# Nanobody variants against a Delftia phage tail assembly chaperone

The target is a phage tail assembly chaperone from Delftia.

Target sequence: MLSNSGAWTLNEAAAWATVRADRDRRIAACDWRVTRAQEEGRRLEPEWMAYRQALRDITDQPDPLTIVWPTPPA

Starting nanobody, numbered sequentially along the chain: QWQLVESGGGLVQAGGSLRLSCTASGFPASKYWTGWYRQTAGNEREWVAFIDPRGDLYYADSVKGRFTISRDNAKNTVYLQMNSLKPEDTAVYYCAALQTSTGPSFHWGQGTPVTVSS

All structures and binding outcomes here are computed predictions, not measurements.

## 1. W33Y+F50Y

Two binder aromatics become tyrosine. Trp33 in CDR1 rests against target Met49 and Ala50, and Phe50 in CDR2 against target Pro46. On this prediction, the pair would make binding much weaker, so the starting sequence remains the working design.

The mutant has no reliable placement on the target, leaving no contacts to compare. It cannot show how much each swap contributes.

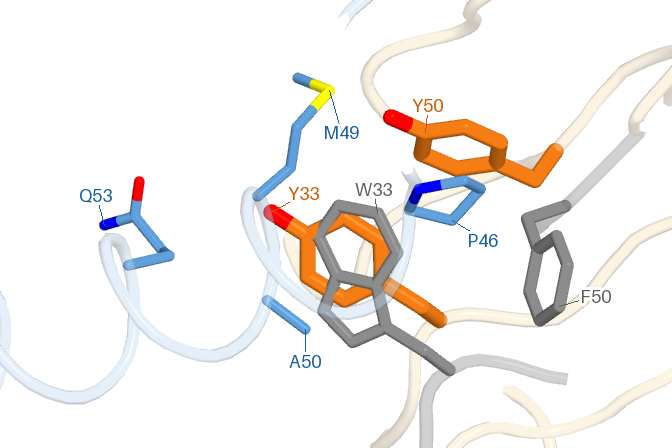
W33Y+F50Y near target Pro46, Met49, Ala50 and Gln53, with old side chains in gray, new ones in orange and target residues in blue. Dashes in these pictures mark polar contacts in a single prediction; the description keeps to bonds found in a majority of the models.

## 2. F50L

Leucine replaces binder Phe50, whose ring lies against Pro46 in a target helix. The predicted change in binding is a decrease, and Phe50 stays.

How this mutant would sit on the target is uncertain. Aromatic rings often stack well on proline, and a branched leucine may be a poor substitute for that flat face.

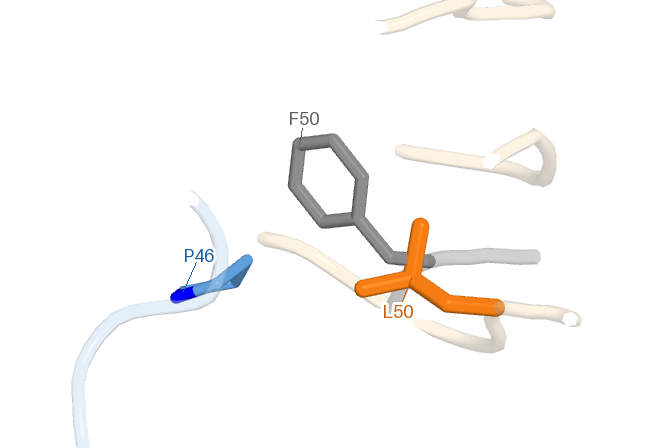
F50L beside target Pro46.

## 3. T100V+P104F

Both swaps are in the binder's CDR3, where Thr100 only grazes target Ala50 and Pro70, and Pro104 has no consistent partner. Think of the pair as a predicted upgrade to binding. Both enter the working design.

Val100 sits against target Ala50 and forms a main-chain hydrogen bond with the backbone of target Thr71. Phe104 covers target Glu47, Thr71, Pro72 and Pro73, and the backbone of binder Gly103 also bonds to Thr71. The added nonpolar surface probably settles the loop against this proline-rich stretch, though neither swap is tested alone here.

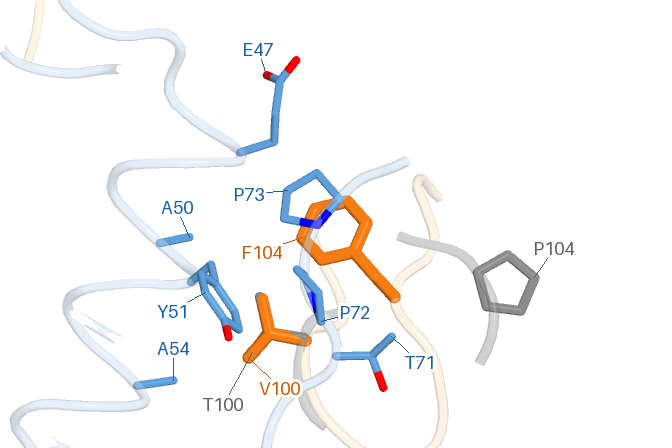
T100V+P104F with target Glu47, Ala50, Thr71, Pro72 and Pro73.

## 4. F104N

Binder Phe104, lying across target Glu47 and Thr71 through Pro73, becomes asparagine. On this prediction, F104N would weaken binding, and the working design keeps phenylalanine.

Asn104 reaches only target Pro73, and the hydrogen bond from binder Gly103 to target Thr71 disappears. This suggests that the ring both covers the target and holds the neighboring backbone in position.

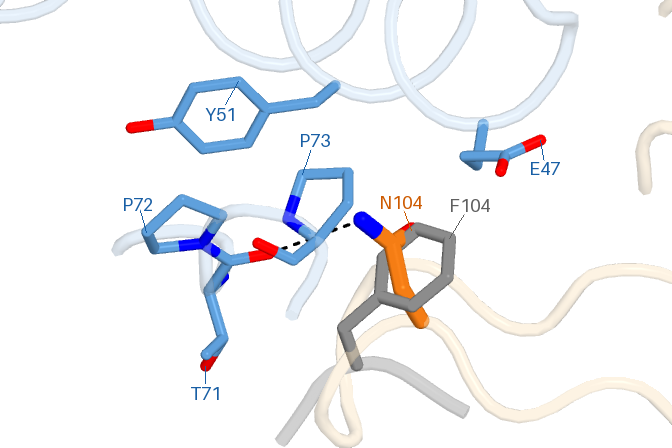
F104N with target Glu47, Tyr51, Thr71, Pro72 and Pro73.

## 5. L98N

Asparagine replaces Leu98, a CDR3 residue nestled against target Pro46 and Glu47. The computed change in binding is a large decrease, so Leu98 is retained.

No dependable bound arrangement emerges. Asparagine is close to leucine in size, so a likely cause is the exchange of nonpolar packing for an amide that needs hydrogen-bond partners.

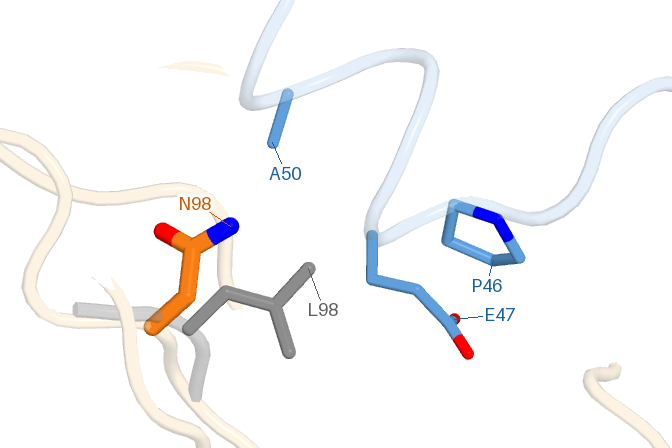
L98N near target Pro46, Glu47 and Ala50.

## 6. F50Y

This swap adds a hydroxyl to binder Phe50, the ring on target Pro46. Think of F50Y as a major downgrade to predicted binding. It is not carried forward.

Tyr50 still meets Pro46, so the contacts do not explain the loss. There may be no room or partner for the hydroxyl. This swap could also account for much of the loss in mutant 1.

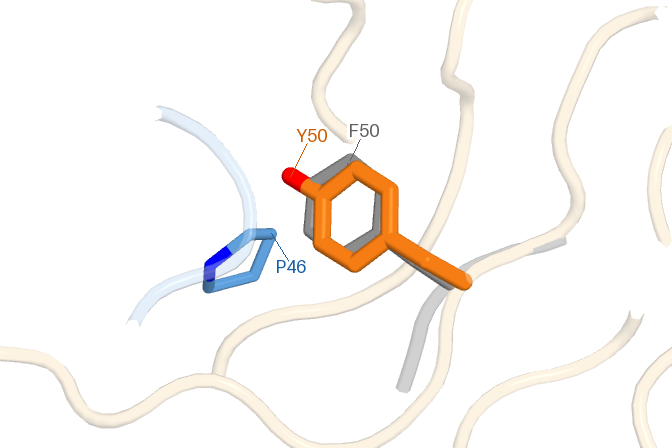
F50Y beside target Pro46.

## 7. S101F

Ser101 in CDR3, which just brushes target Val68, becomes phenylalanine. On this prediction, S101F would make binding stronger, and it joins the working design.

Phe101 lies against Ala54 in a target helix and Val68, Trp69 and Pro70 in a target loop. The gain probably comes from burying a hydrophobic patch that serine is too small and polar to cover.

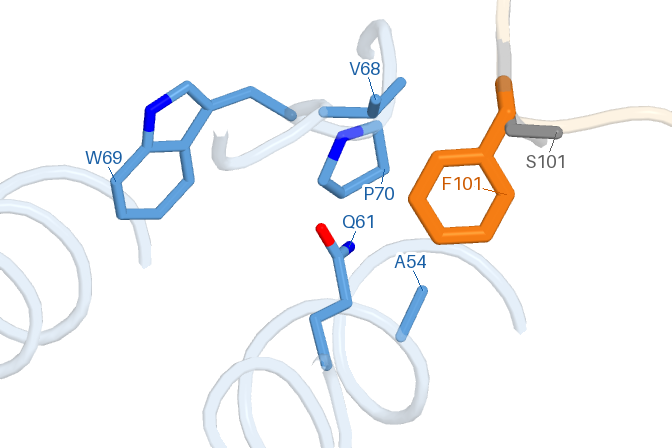
S101F with target Ala54, Gln61, Val68, Trp69 and Pro70.

## 8. W33V+F106K

In the working design, Trp33 spans target Pro46, Met49 and Ala50, while Phe106 in CDR3 leans on target Glu47. With valine and lysine in their places, the expected change in binding is a large decrease. Neither swap is kept.

Val33 touches only target Ala50, which binder Leu98 now also reaches. Lys106 stays against Glu47 and adds a salt bridge to it. Losing the broad indole plausibly costs more than the charge pair returns, but the two effects are not separated.

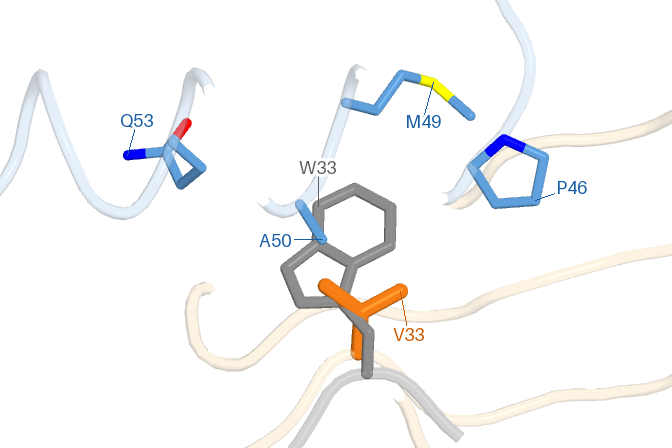
W33V with target Pro46, Met49, Ala50 and Gln53.

## 9. F106D

Aspartate takes the place of binder Phe106, which rests on target Glu47. Think of F106D as a downgrade to modelled binding. Phe106 stays.

Asp106 brings a negative charge close to that of Glu47. Binder Tyr37 gains packing on the same glutamate, but binder Gly103 loses its bond to target Thr71, and binder Phe104 leaves target Pro72. Repulsion may be nudging CDR3 out of position.

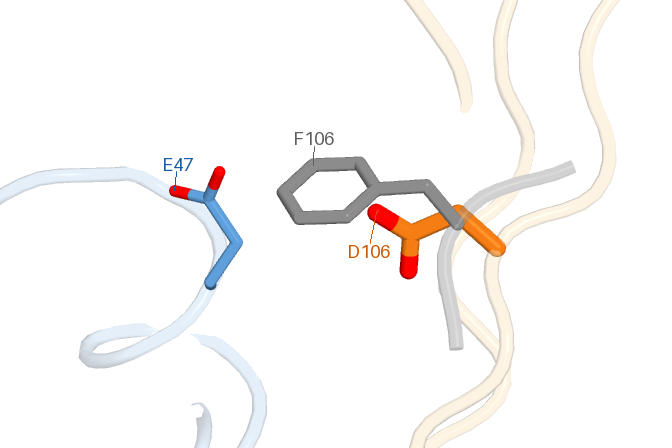
F106D beside target Glu47.

## 10. R54K

Arg54 in CDR2, salt-bridged to target Asp57, becomes lysine. On this prediction, R54K would leave binding about the same, and the working design keeps arginine.

Lys54 preserves the salt bridge, and binder Trp47 picks up a contact with target Met49. Either positive side chain appears able to serve the aspartate.

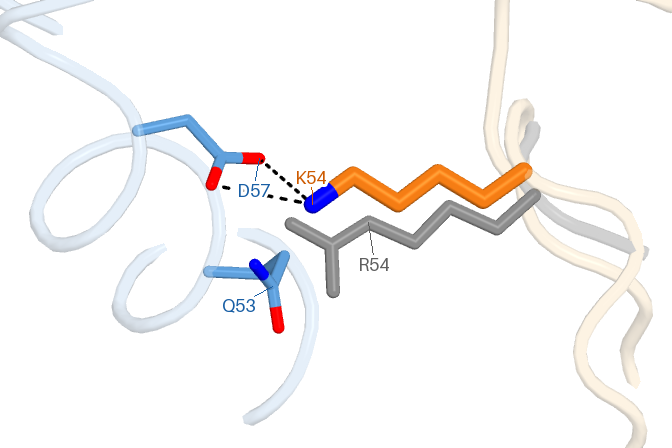
R54K with target Gln53 and Asp57.

## 11. F104A

This swap removes the ring of binder Phe104 from target Glu47, Thr71, Pro72 and Pro73. The predicted effect on binding is a decrease, so it is set aside.

Ala104 retains only target Pro73. Binder Trp47 gains target Met49, but binder Gly103 no longer bonds to target Thr71. Alanine and asparagine behave alike here, which points to the missing ring more than to polarity.

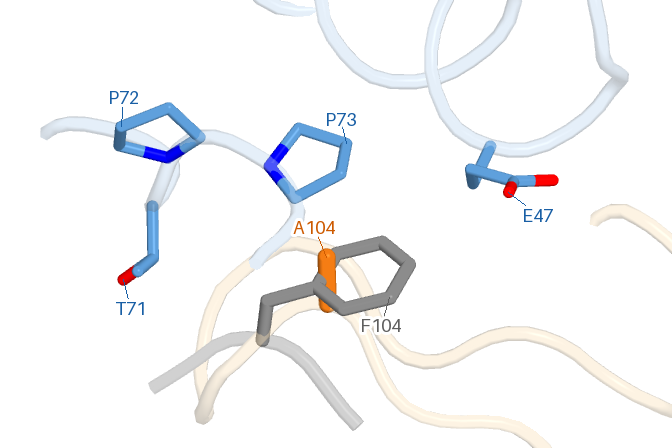
F104A with target Glu47, Thr71, Pro72 and Pro73.

## 12. Y59F

Tyr59 in CDR2, in marginal contact with target Arg43, loses its hydroxyl. Think of Y59F as roughly neutral for predicted binding. The working design is unchanged.

Phe59 skims Arg43 just as lightly, and binder Trp47 again meets target Met49. The hydroxyl seems to contribute little to the interface.

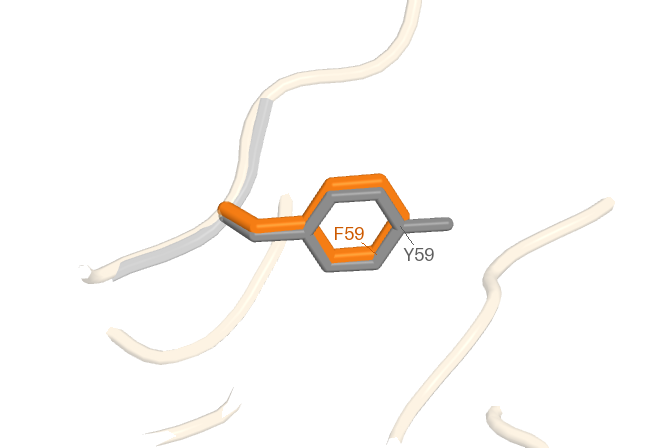
Y59F, with no target residue near enough to be drawn.

## 13. L98N

Binder Leu98, still against target Pro46 and Glu47, becomes asparagine in a design that now carries Phe101. On this prediction, L98N would make binding far weaker, and leucine stays.

As in mutant 5, the binder cannot be placed with confidence. The extra packing from Phe101 apparently does not compensate for losing this leucine.

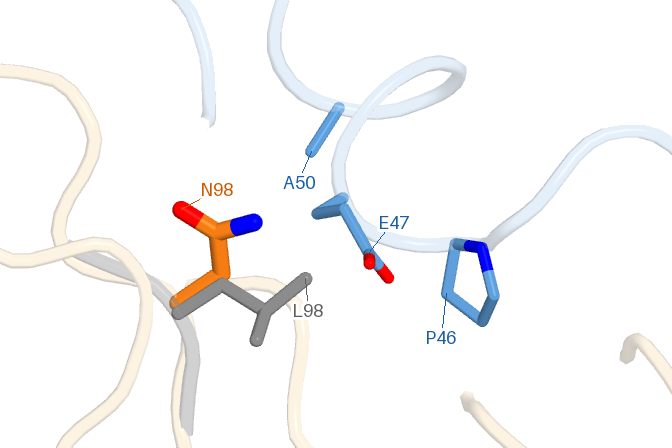
L98N with target Pro46, Glu47 and Ala50.

## 14. L98H

Histidine now replaces binder Leu98 at its contact with target Pro46 and Glu47. The computed change in binding is a steep decrease, and the swap is dropped.

His98 keeps Glu47 but loses Pro46. Further along CDR3, Gly103, Phe104 and Phe106 lose their respective contacts with target Thr71, Pro72 and Glu47. Taken with the asparagine mutants, this suggests that leucine's nonpolar shape helps seat the whole loop.

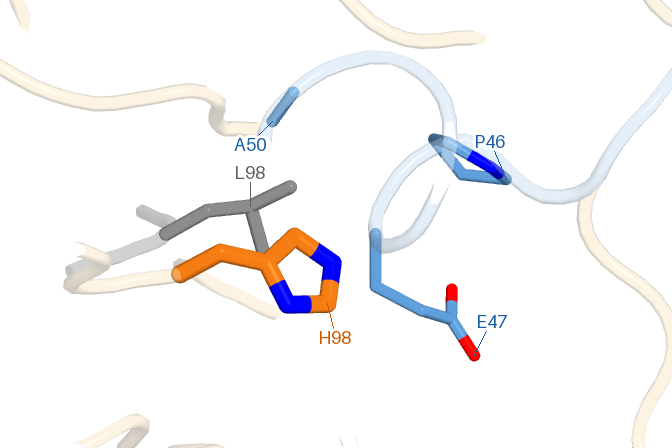
L98H with target Pro46, Glu47 and Ala50.

## 15. K31R

Lys31 in CDR1, which makes no lasting contact with the target, becomes arginine. Think of K31R as an essentially neutral swap for expected binding. Lys31 remains.

Arg31 finds no regular partner either, although binder Trp47 gains target Met49. Keeping the same charge outside the contact surface probably changes little that the target encounters.

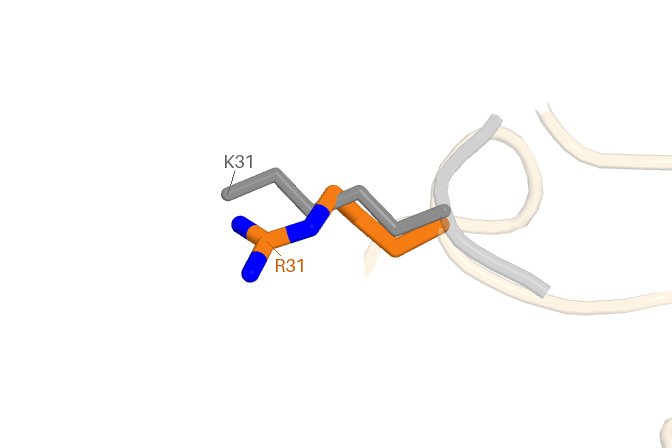
K31R, with no target residue close enough to show.

## 16. F101L+F104R

Two CDR3 rings are replaced. Phe101 covers target Ala54 and Val68 through Pro70, and Phe104 covers target Glu47 and Thr71 through Pro73. On this prediction, the pair would weaken binding greatly, so both phenylalanines stay.

Leu101 holds only target Pro70, Arg104 has no stable contact, and binder Gly103 loses its bond to target Thr71. The other swaps at 104 make arginine a likely contributor, while leucine's share is unresolved.

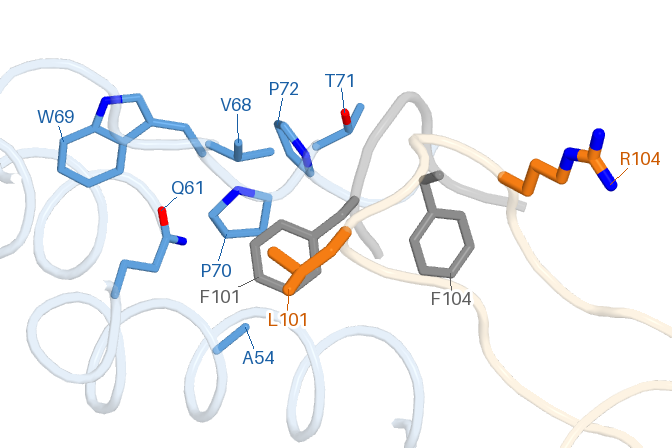
F101L+F104R with target Ala54, Val68, Trp69, Pro70, Thr71 and Pro72.

## 17. V100D

Aspartate replaces binder Val100, which touches target Ala50 and Pro70 and pairs backbone to backbone with target Thr71. The modelled change in binding is a decrease, and Val100 is kept.

Asp100 makes no persistent contact. Binder Leu98 loses target Pro46, binder Phe101 loses target Ala54 and Val68, and binder Phe104 gains target Ala50 and Tyr51. The loop may be rearranging to avoid burying a charge against a nonpolar surface.

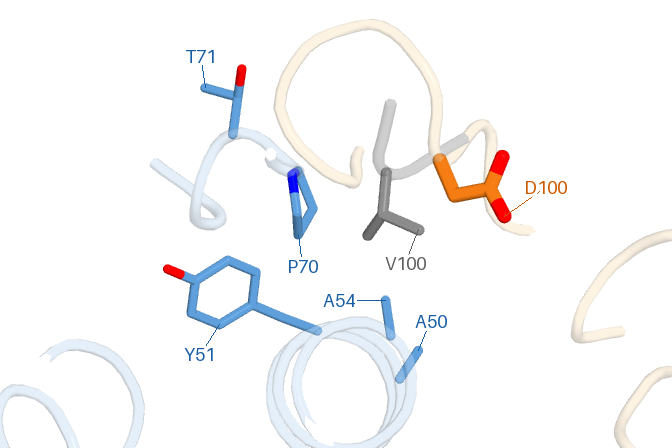
V100D with target Ala50, Tyr51, Ala54, Pro70 and Thr71.

## 18. T102Y

Thr102 in CDR3, in glancing contact with target Thr71, becomes tyrosine. Think of T102Y as an upgrade to predicted binding. It enters the working design.

Tyr102 rests on target Val68, probably extending the hydrophobic coverage beside binder Phe101. Binder Trp47 also gains target Met49, but that contact appears in neutral and poorer mutants too, so it is a less likely explanation.

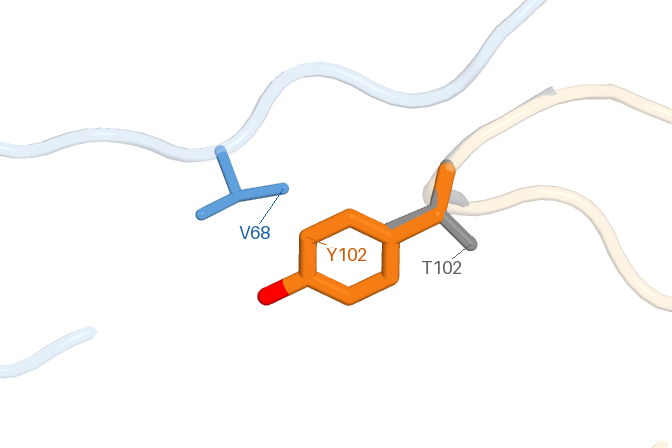
T102Y beside target Val68.

## The final design and what the target wants

The best design carries T100V+S101F+T102Y+P104F, all in CDR3. It is predicted to bind far better than the start, and its interface is modelled with confidence.

Final sequence: QWQLVESGGGLVQAGGSLRLSCTASGFPASKYWTGWYRQTAGNEREWVAFIDPRGDLYYADSVKGRFTISRDNAKNTVYLQMNSLKPEDTAVYYCAALQVFYGFSFHWGQGTPVTVSS

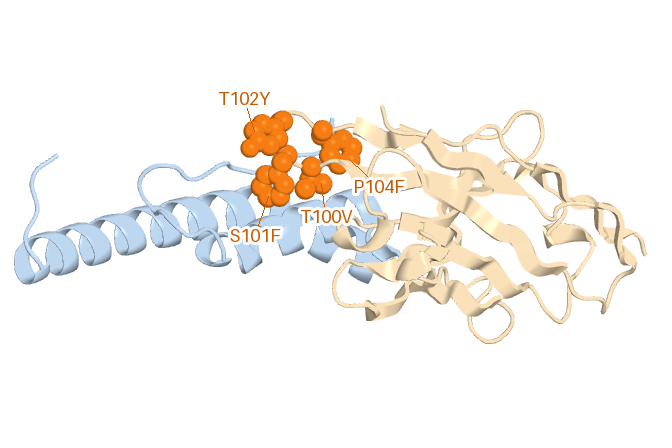
The final complex, with the target in pale blue, the binder in pale orange and side chains that differ from the start as orange spheres.

The predictions favor a hydrophobic, aromatic CDR3 along the target loop from Val68 to Pro73. On the binder, that means a compact nonpolar Val100 and rings at 101, 102 and 104, with the backbones of Val100 and Gly103 hydrogen-bonded to target Thr71.

Against the target's helical Pro46, Glu47, Met49 and Ala50, they favor keeping binder Leu98 and Phe50, and probably Trp33, which is only swapped in combination. Binder Trp47 and Tyr58 add packing and Tyr37 bonds to target Glu47, though none of these is varied. Binder Phe106 suits Glu47, and either arginine or lysine at binder position 54 pairs with target Asp57. Conservative swaps at binder positions 31 and 59 make little difference.

The predictions disfavor polar side chains at binder position 98, leucine or tyrosine at 50, small side chains at 104, and a negative charge at 100 or 106.